Designing a minibinder against a bacterial gamma-glutamylcyclotransferase

Our target is a bacterial gamma-glutamylcyclotransferase, with this sequence: MTLNVRHYFAYGSNMNALRVTKRGLQFVQVSSARLNGFALRFNKRSRMSPVSGRANIVQEAGSTVFGVLYQLAQPHEIVKMDRFEYAPIDYRRLIVEVMANGHAVASWTYFANDRVVDNSLVPQRSYLKHLLAGREYLPEEYVFDLESVVCSDN

Our starting minibinder is: MDFFKGIDLDKLTEEELDKKIDDLFEFIDLISQFIYALKTGIIDSGDFSDDDFKKLVKSLEKLLDDLEKLLDVWNERFVDEDDFDFA

In silico complex, binder last:
């Protein structure tokens, strides 16, 4: 376990820094980052609406996930988010290497456990809006792709 | 078994429930690290039998069930529905 990891890569609703701040995560910097070799899906079954999907990432050669990189105020700050992610029950927290400003950065991120994955799900539009709250950190083409995601309440 | 026998979770204050959640996270993490260390040989199990190991894994499973119950109560009482499942 790497107790000195001080970064958190958010690719879902946690790209909305206002909501993350409201939940008590303390960070000193927010920047753009990408995770190569993974693809964004909305295949994590929501506890509140089991017919709706929440964000997850899956291995996929040639694909890239773009997101928000939080530099945490202290190394163990990330554990504050575990209760909101139902970790380790729904999501598991692992270290990945993201690229930010031309540098490789070791970062925490969340992966949905297989037990809660359902590839038939689509997100609600209201949920997707939280991802779009991070648009200033995302490439224009990626934002366009996010805006085009099929939602249950088109 | 019910980790919270005799405790009405709906009557705990937010601070009390928060403390219980934090304590349970810490205990689960400790047990998980111990199981990992035994499985990988980082520590010598000595006289720790296969049956002892099975009991330890079962205890972790019960703790995870208890954590889920605590989180369900916490989220129902203190978390806006839109704030679930952040990932």
């Amino acid at each position: 376990m790497t107790l000195n990891v001080r970064h958190y890569f958010a690719y879902g609703s946690n790209m909305n820094a206002l909501r993350v701040t409201k939940r008590g995560l303390q960070f000193v910097q927010v920047s753009s980052a990408r995770l190569n070799g993974f693809a964004l899906r909305f295949n994590k079954r929501s506890r509140m609406s089991p017919v709706s999907g929440r964000a997850n990432i899956v291995q996929e050669a040639g694909s890239t996930v773009f997101g928000v990189l939080y530099q945490l105020a202290q190394p163990h700050e990330i554990v504050k988010m575990d209760r909101f992610e139902y970790a380790p029950i729904d999501y598991r927290r692992l270290i990945v290497e993201v690229m930010a400003n031309g540098h490789a950065v070791a970062s925490w991120t969340y992966f949905a456990n297989d037990r809660v994955v359902d590839n038939s799900l689509v997100p609600q539009r209201s949920y997707l809006k939280h991802l779009l709250a991070g648009r200033e950190y995302l490439p224009e083409e990626y934002v366009f792709d996010l805006e085009s995601v099929v939602c249950s309440d088109n | 078994m019910d980790f919270f026998k005799g405790i009405d979770l709906d009557k705990l204050t937010e601070e009390e429930l928060d403390k219980k959640i934090d304590d349970l996270f810490e205990f689960i993490d400790l047990i998980s690290q111990f199981i990992y260390a035994l499985k990988t040989g980082i520590i010598d199990s000595g006289d720790f039998s296969d049956d002892d190991f099975k009991k330890l894994v079962k205890s972790l499973e019960k703790l995870l069930d208890d954590l889920e119950k605590l989180l369900d109560v916490w989220n129902e009482r203190f978390v806006d529905e839109d704030d679930f499942d952040f990932a």

Every structure and every verdict on binding here comes from computed models, with nothing measured.

We begin with the starting design as our template, the best design so far, and make N75T/V79K/F86I/A87V. Binder Asn75 hydrogen-bonds to target Tyr86, while binder Val79 and, faintly, Phe86 touch target Phe84. The terminal Ala87 meets the target's Ser13, Glu85 and Tyr91. For this mutant, predicted affinity stays about level, so we keep the template. The new Ile86 makes backbone hydrogen bonds with target Ser13 and Asn14, and Val87 nestles among the target's Tyr11, Ala55, Tyr91 and Tyr110. Losing the salt bridge from binder Asp83 to target Arg19 may offset those gains.

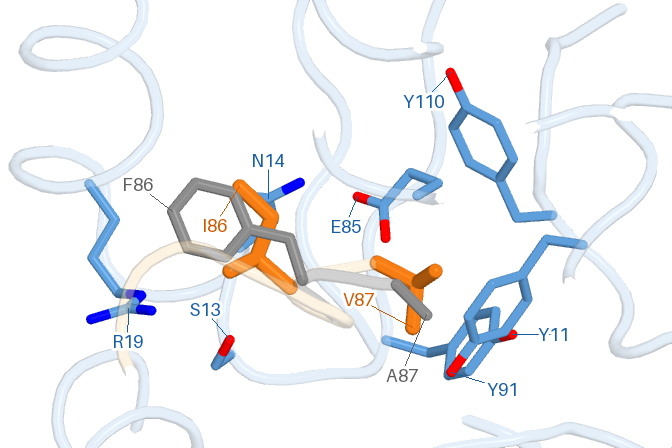
A87V and F86I near target Tyr11, Ser13, Asn14 and Tyr91, with old side chains gray, new ones orange and target residues blue. Here and below, any dashes link polar atoms that lie close in one sampled model; the text goes by what most predictions agree on, which may be fewer bonds.

Next comes F25Y/L71H/N75A/V79A. Binder Phe25 rests on target Asp82 and Arg83, and binder Leu71 on target Arg83 and Tyr86; Asn75 and Val79 touch the target's Tyr86 and Phe84. These changes within the binding region are predicted to strongly disfavor binding. The model finds no reliable placement, so we have no new contacts to read. Perhaps trimming two side chains while adding polarity to two others removes too much support.

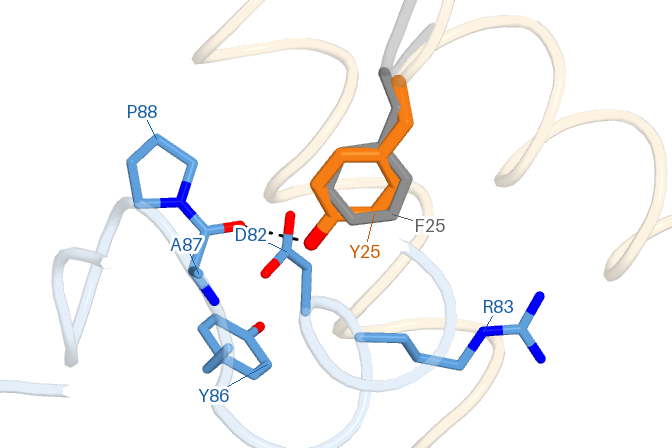
F25Y with target Asp82, Arg83 and Tyr86.

Now take D18Y/L67W/D83E/F84V. The binder's Asp18 and Asp83 form salt bridges with the target's Arg83 and Arg19, while its Leu67 and Phe84 lie against target Ile89 and Met48. Judged against the template, this set confers much weaker predicted binding. Binder Tyr18 trades the salt bridge for a hydrogen bond, and Trp67 also presses on target Arg83, which binder Phe25 no longer touches. Glu83 pairs with target Lys22, and Val84 meets target Met48 and Tyr86. Crowding and a lost charge partner at the target's Arg83 are plausible causes.

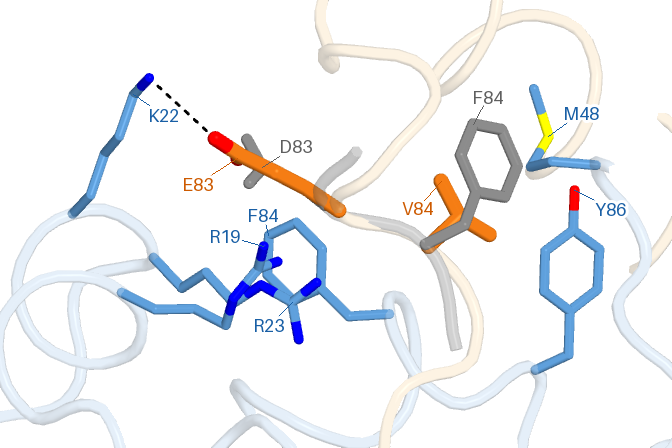
D83E and F84V near target Arg19, Lys22, Met48 and Tyr86.

In L71Y/D83Y/D85W, we replace the leucine on target Arg83 and Tyr86, the aspartate paired with target Arg19, and an aspartate that only grazes the target. Computed affinity holds roughly steady. Binder Tyr71 keeps its neighbors and adds target Ile89, Tyr83 lies along target Arg19 and Lys22, and Trp85 reaches target His130. The added packing may simply balance the lost salt bridge.

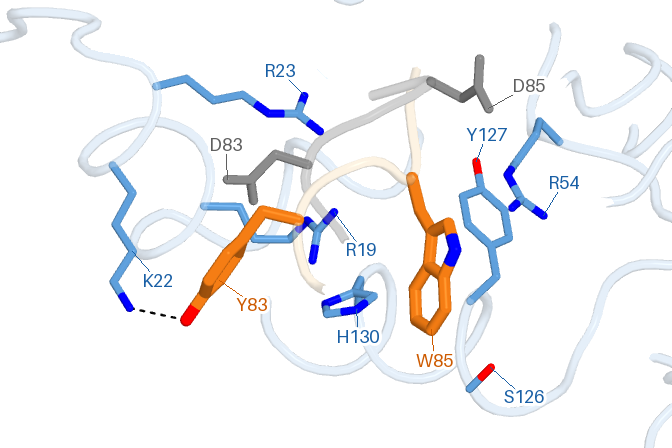
D85W and D83Y near target Arg19, Lys22 and His130, with the old binder superimposed on the new pose.

We turn to N75T/E76S/F84I. Binder Asn75 hydrogen-bonds to target Tyr86, Glu76 has no lasting contact, and the binder's Phe84 leans on target Met48. This combination is predicted to favor binding, and it becomes our template. Thr75 keeps the hydrogen bond and also packs against the tyrosine, while Ser76 stays clear. Ile84 adds packing on target Arg47 and a backbone hydrogen bond to target Arg54. A branched side chain may fit here better than a flat ring, though we cannot divide the credit.

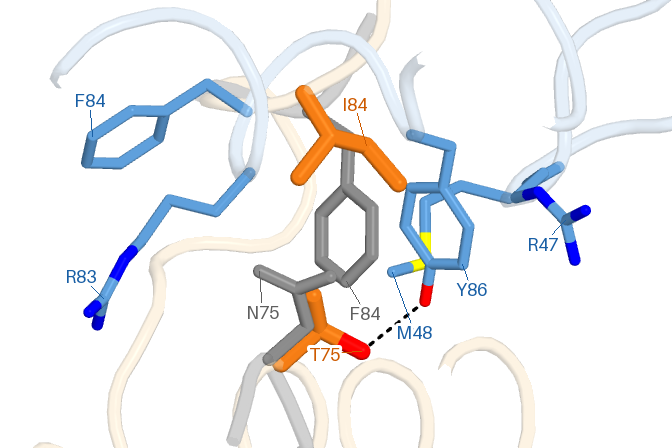
F84I and N75T with target Arg47, Met48 and Tyr86.

On that template we make D29N/D80T/F86L/A87V. Neither aspartate holds a steady contact. Binder Phe86 now lies against the target's Ser13, Asn14, Arg19 and Arg23, and Ala87 against its Tyr11 and Tyr91. Compared with the template, these changes confer improved binding in the model, and we carry them all forward. Val87 extends its packing to the target's Ala55, Glu85 and Tyr110, with backbone hydrogen bonds to Tyr8, Tyr11, Gly12 and Glu85. Leu86 gains a backbone hydrogen bond to target Tyr127, while Asn29 and Thr80 add little contact. A better-seated tail is the likely reason, although A87V also appeared in our first, level mutant, so context seems to matter.

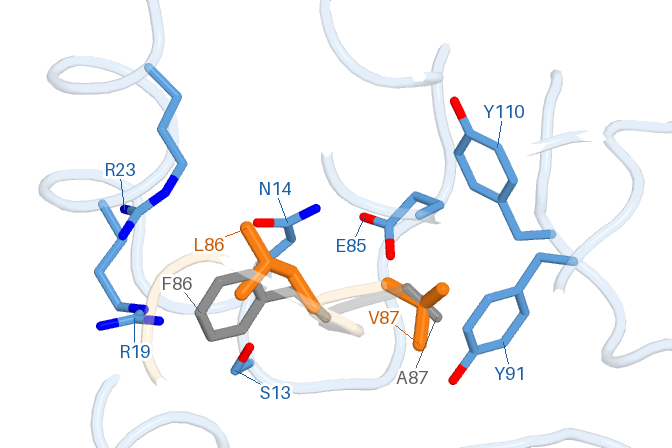
A87V and F86L among target Ser13, Asn14, Glu85, Tyr91 and Tyr110.

Consider D18E/E81F/V87M. The binder's Asp18 pairs with target Arg83, its Glu81 touches target Met48 and pairs with Arg54, and its Val87 fills the tyrosine-lined pocket. For this mutant, predicted affinity falls sharply. Both salt bridges disappear, even though Glu18 keeps its charge, and Phe81 finds no stable partner. Met87 loses the backbone bonds to target Tyr8, Tyr11 and Gly12, suggesting that a longer side chain unseats the terminus. Any of these losses could contribute.

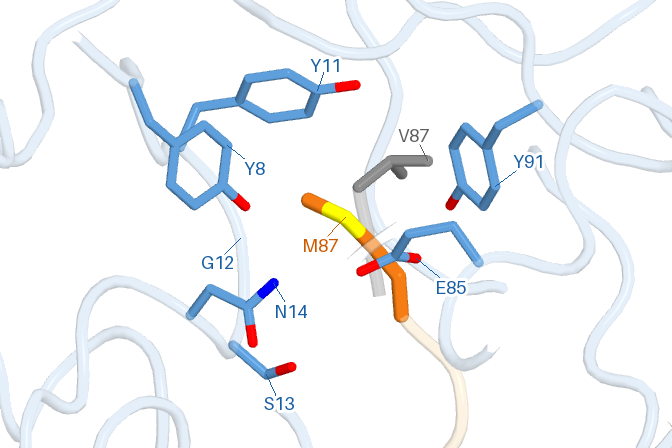
V87M near target Tyr8, Tyr11, Gly12 and Tyr91, with the old binder superimposed on the new pose.

Next is Y36E/L64I/E81D. Binder Tyr36 is away from the interface, Leu64 touches target Pro88, and Glu81 engages target Met48 and Arg54. These changes have an essentially neutral influence on modelled binding, and the template stands. Glu36 remains free, Ile64 adds target Ile89, and Asp81 keeps the salt bridge while hydrogen-bonding to target Ser49. Either acid seems able to serve at binder position 81.

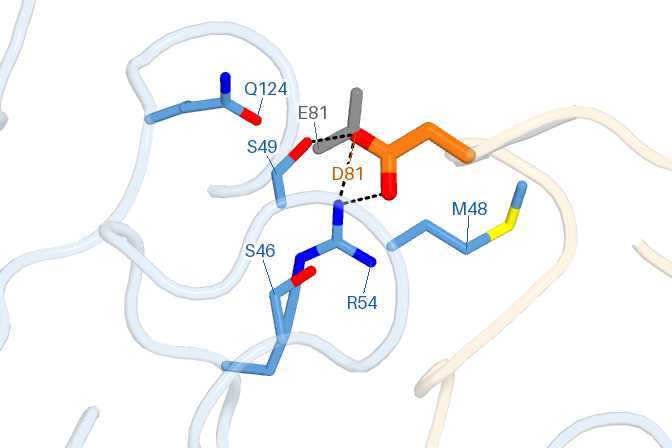
E81D beside target Met48, Ser49 and Arg54.

Now we try E68L/D72E/D83N/I84T. Binder Glu68 and Asp72 both pair with target Arg47, and Asp72 also hydrogen-bonds to target Tyr86. The binder's Asp83 now pairs with target Arg23, and its Ile84 contacts the target's Arg47, Met48, Phe84 and Tyr86. Set against the template, this mutant has greatly diminished predicted binding. Leu68 and Asn83 cannot form salt bridges, and Glu72 keeps its bridge but loses the bonds to target Tyr86. Of the isoleucine's packing partners, Thr84 retains only that tyrosine. The loosening around target Met48 and Tyr86 may matter, but the losses come together.

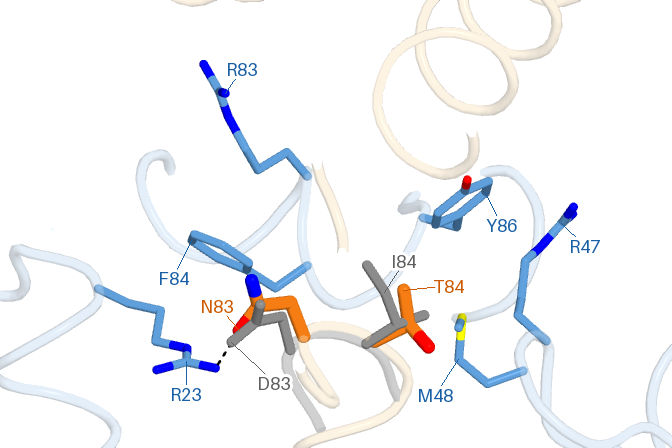
I84T and D83N near target Arg23, Arg47, Met48 and Tyr86.

Take F25L/Y36E/L64I/V79K. Binder Phe25 sits on target Asp82 and Arg83, Leu64 sits on target Pro88, and neither Tyr36 nor Val79 has a steady partner in this template. Predicted affinity rises, and this mutant becomes the template. Leu25 keeps the same neighbors, Ile64 adds target Ile89, Glu36 stays free and Lys79 brushes target Met48. Binder Asn29 also gains a hydrogen bond to target Arg93. The other three changes have each appeared in level mutants, so we might suspect that the smaller Leu25 lets its helix settle, but nothing isolates it.

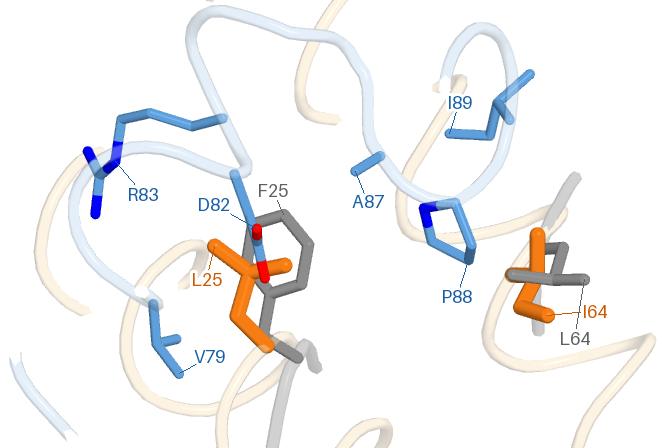
F25L and L64I with target Asp82, Arg83, Pro88 and Ile89.

With D10E/K39E/E68K, we change two binder residues outside the interface and the glutamate that pairs with target Arg47 and touches Ile89. The set is predicted to have little influence on binding, so we leave it behind. Lys68 still lies on target Ile89, but puts a positive charge beside Arg47. That salt bridge therefore looks dispensable, perhaps because binder Asp72 also serves the arginine.

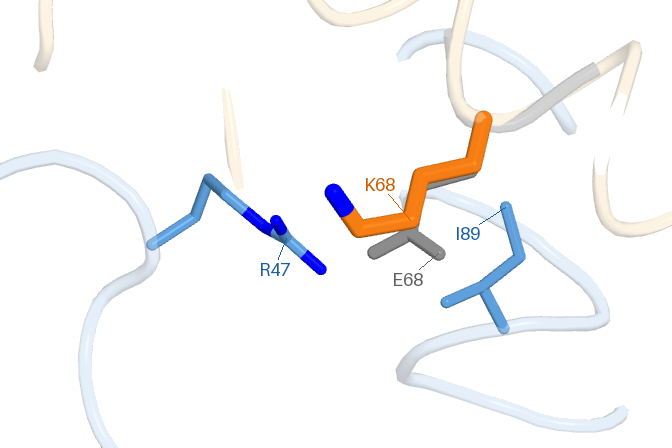
E68K beside target Arg47 and Ile89.

We move to D18N/N29D/I42A/I84V. The binder's Asp18 pairs with target Arg83, its Asn29 bonds to target Arg93, and its Ile42 just skims target Met1. Binder Ile84 lies against target Arg47, Met48 and Tyr86. Judged against the template, these changes confer far poorer computed binding. Asn18 loses the salt bridge, Asp29 moves to target Pro88, Ala42 touches nothing steadily, and Val84 falls short of target Arg47. Every replacement of Asp18 so far has broken its bridge and accompanied a large predicted drop. That is suggestive, though a small residue at binder position 84 has kept similar company.

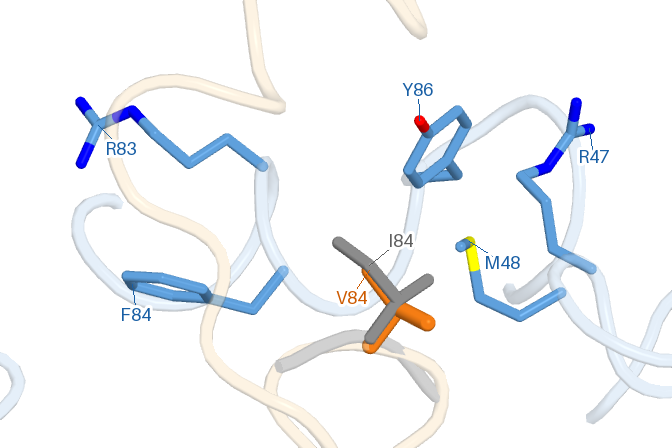
I84V near target Arg47, Met48 and Tyr86.

Now consider L25F/L86R/V87K. Binder Leu25 rests on target Asp82 and Arg83, Leu86 on target Asn14 and Arg23, and Val87 in the tyrosine pocket. For this mutant, expected affinity drops steeply. Phe25 keeps the same neighbors, but binder Asn29 lets go of target Arg93. Arg86 retains only a backbone bond to target Ser13, and Lys87 loses those to target Tyr8, Tyr11 and Gly12. Long, positive side chains probably suit neither a snug pocket nor a site bordered by arginines.

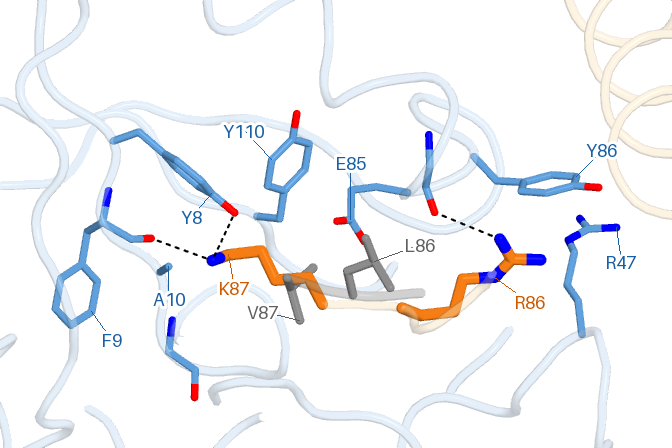
V87K and L86R near target Tyr8, Tyr11, Glu85 and Tyr110.

Next we have K54Q/E68K/E81D. Binder Lys54 makes no steady contact, Glu68 pairs with target Arg47, and Glu81 pairs with target Arg54 beside Met48 and Ser49. The predicted effect on binding is about neutral, and the template stays. Lys68 again faces a like charge, while Asp81 keeps its bridge and hydrogen-bonds to target Ser46 and Ser49. Both changes again appear to be tolerated.

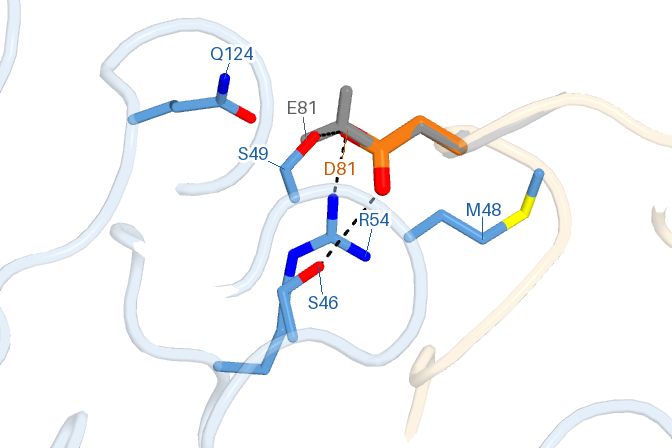
E81D with target Ser46, Met48, Ser49 and Arg54.

In W74E/D83W/L86N, we replace the tryptophan lying on target Arg83 and Phe84, the aspartate paired with target Arg23, and the leucine against target Asn14 and Arg23. Relative to the template, this confers weaker predicted binding. Binder Glu74 forms a salt bridge with target Arg83, Trp83 packs on target Arg23 and Phe84, and Asn86 hydrogen-bonds to target Ser13 and Arg19. These contacts apparently fail to repay the packing lost at binder positions 74 and 86 and the salt bridges lost to target Arg19 and Arg23.

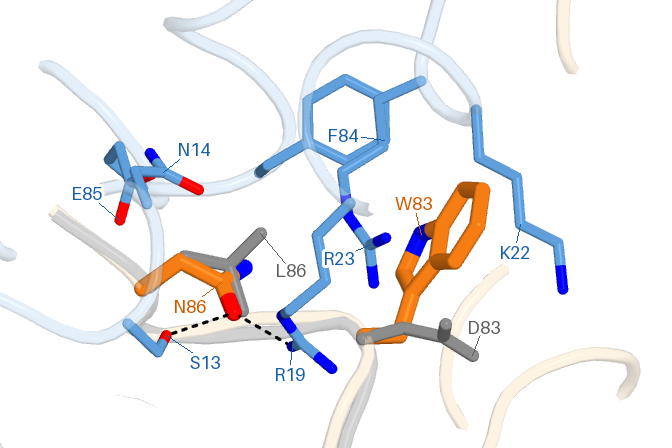
L86N and D83W near target Ser13, Asn14, Arg19, Arg23 and Phe84.

Our best design, then, carries F25L/D29N/Y36E/L64I/N75T/E76S/V79K/D80T/F84I/F86L/A87V, and is predicted to bind far better than the start, with a confidently modelled interface: MDFFKGIDLDKLTEEELDKKIDDLLEFINLISQFIEALKTGIIDSGDFSDDDFKKLVKSLEKLIDDLEKLLDVWTSRFKTEDDIDLV

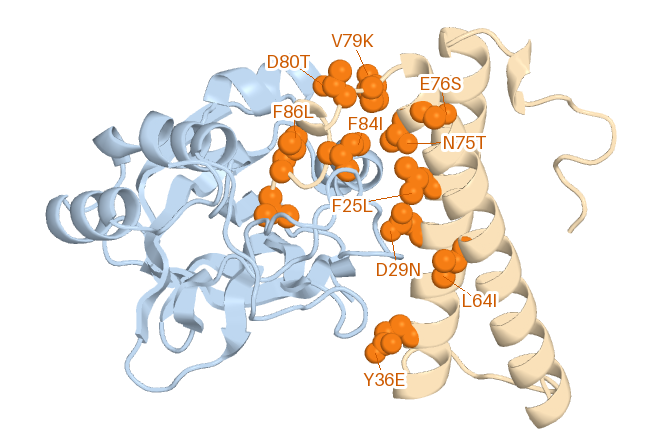
The final complex, with the target pale blue, the binder pale orange and side chains that differ from the start shown as orange spheres.

So what does this target want? Remembering that changes always came in groups, the predictions favor a binder tail with compact, branched hydrophobic residues: Ile84 against target Arg47, Met48 and Tyr86, Leu86 against target Asn14 and Arg23, and Val87 among the tyrosines, where the backbone can hydrogen-bond. Around these they favor acids facing the target's positive residues, with binder positions 81, 82, 83 and 85 meeting target Arg54, Arg19, Arg23 and Lys44 respectively.

On the binder's helices, they favor Asp18 and Asp22 paired with target Arg83, supported by nonpolar Ile21, Leu25, Leu71 and Trp74. Binder Asp72 and Thr75 hold target Tyr86, and Ile64 and Leu67 cover the target's Pro88 and Ile89 patch. The charge at binder position 68 looks negotiable. The models counsel against replacing Asp18, removing the acid at 81, shrinking Ile84, putting polar or positive side chains at 86, or lengthening the side chain at 87.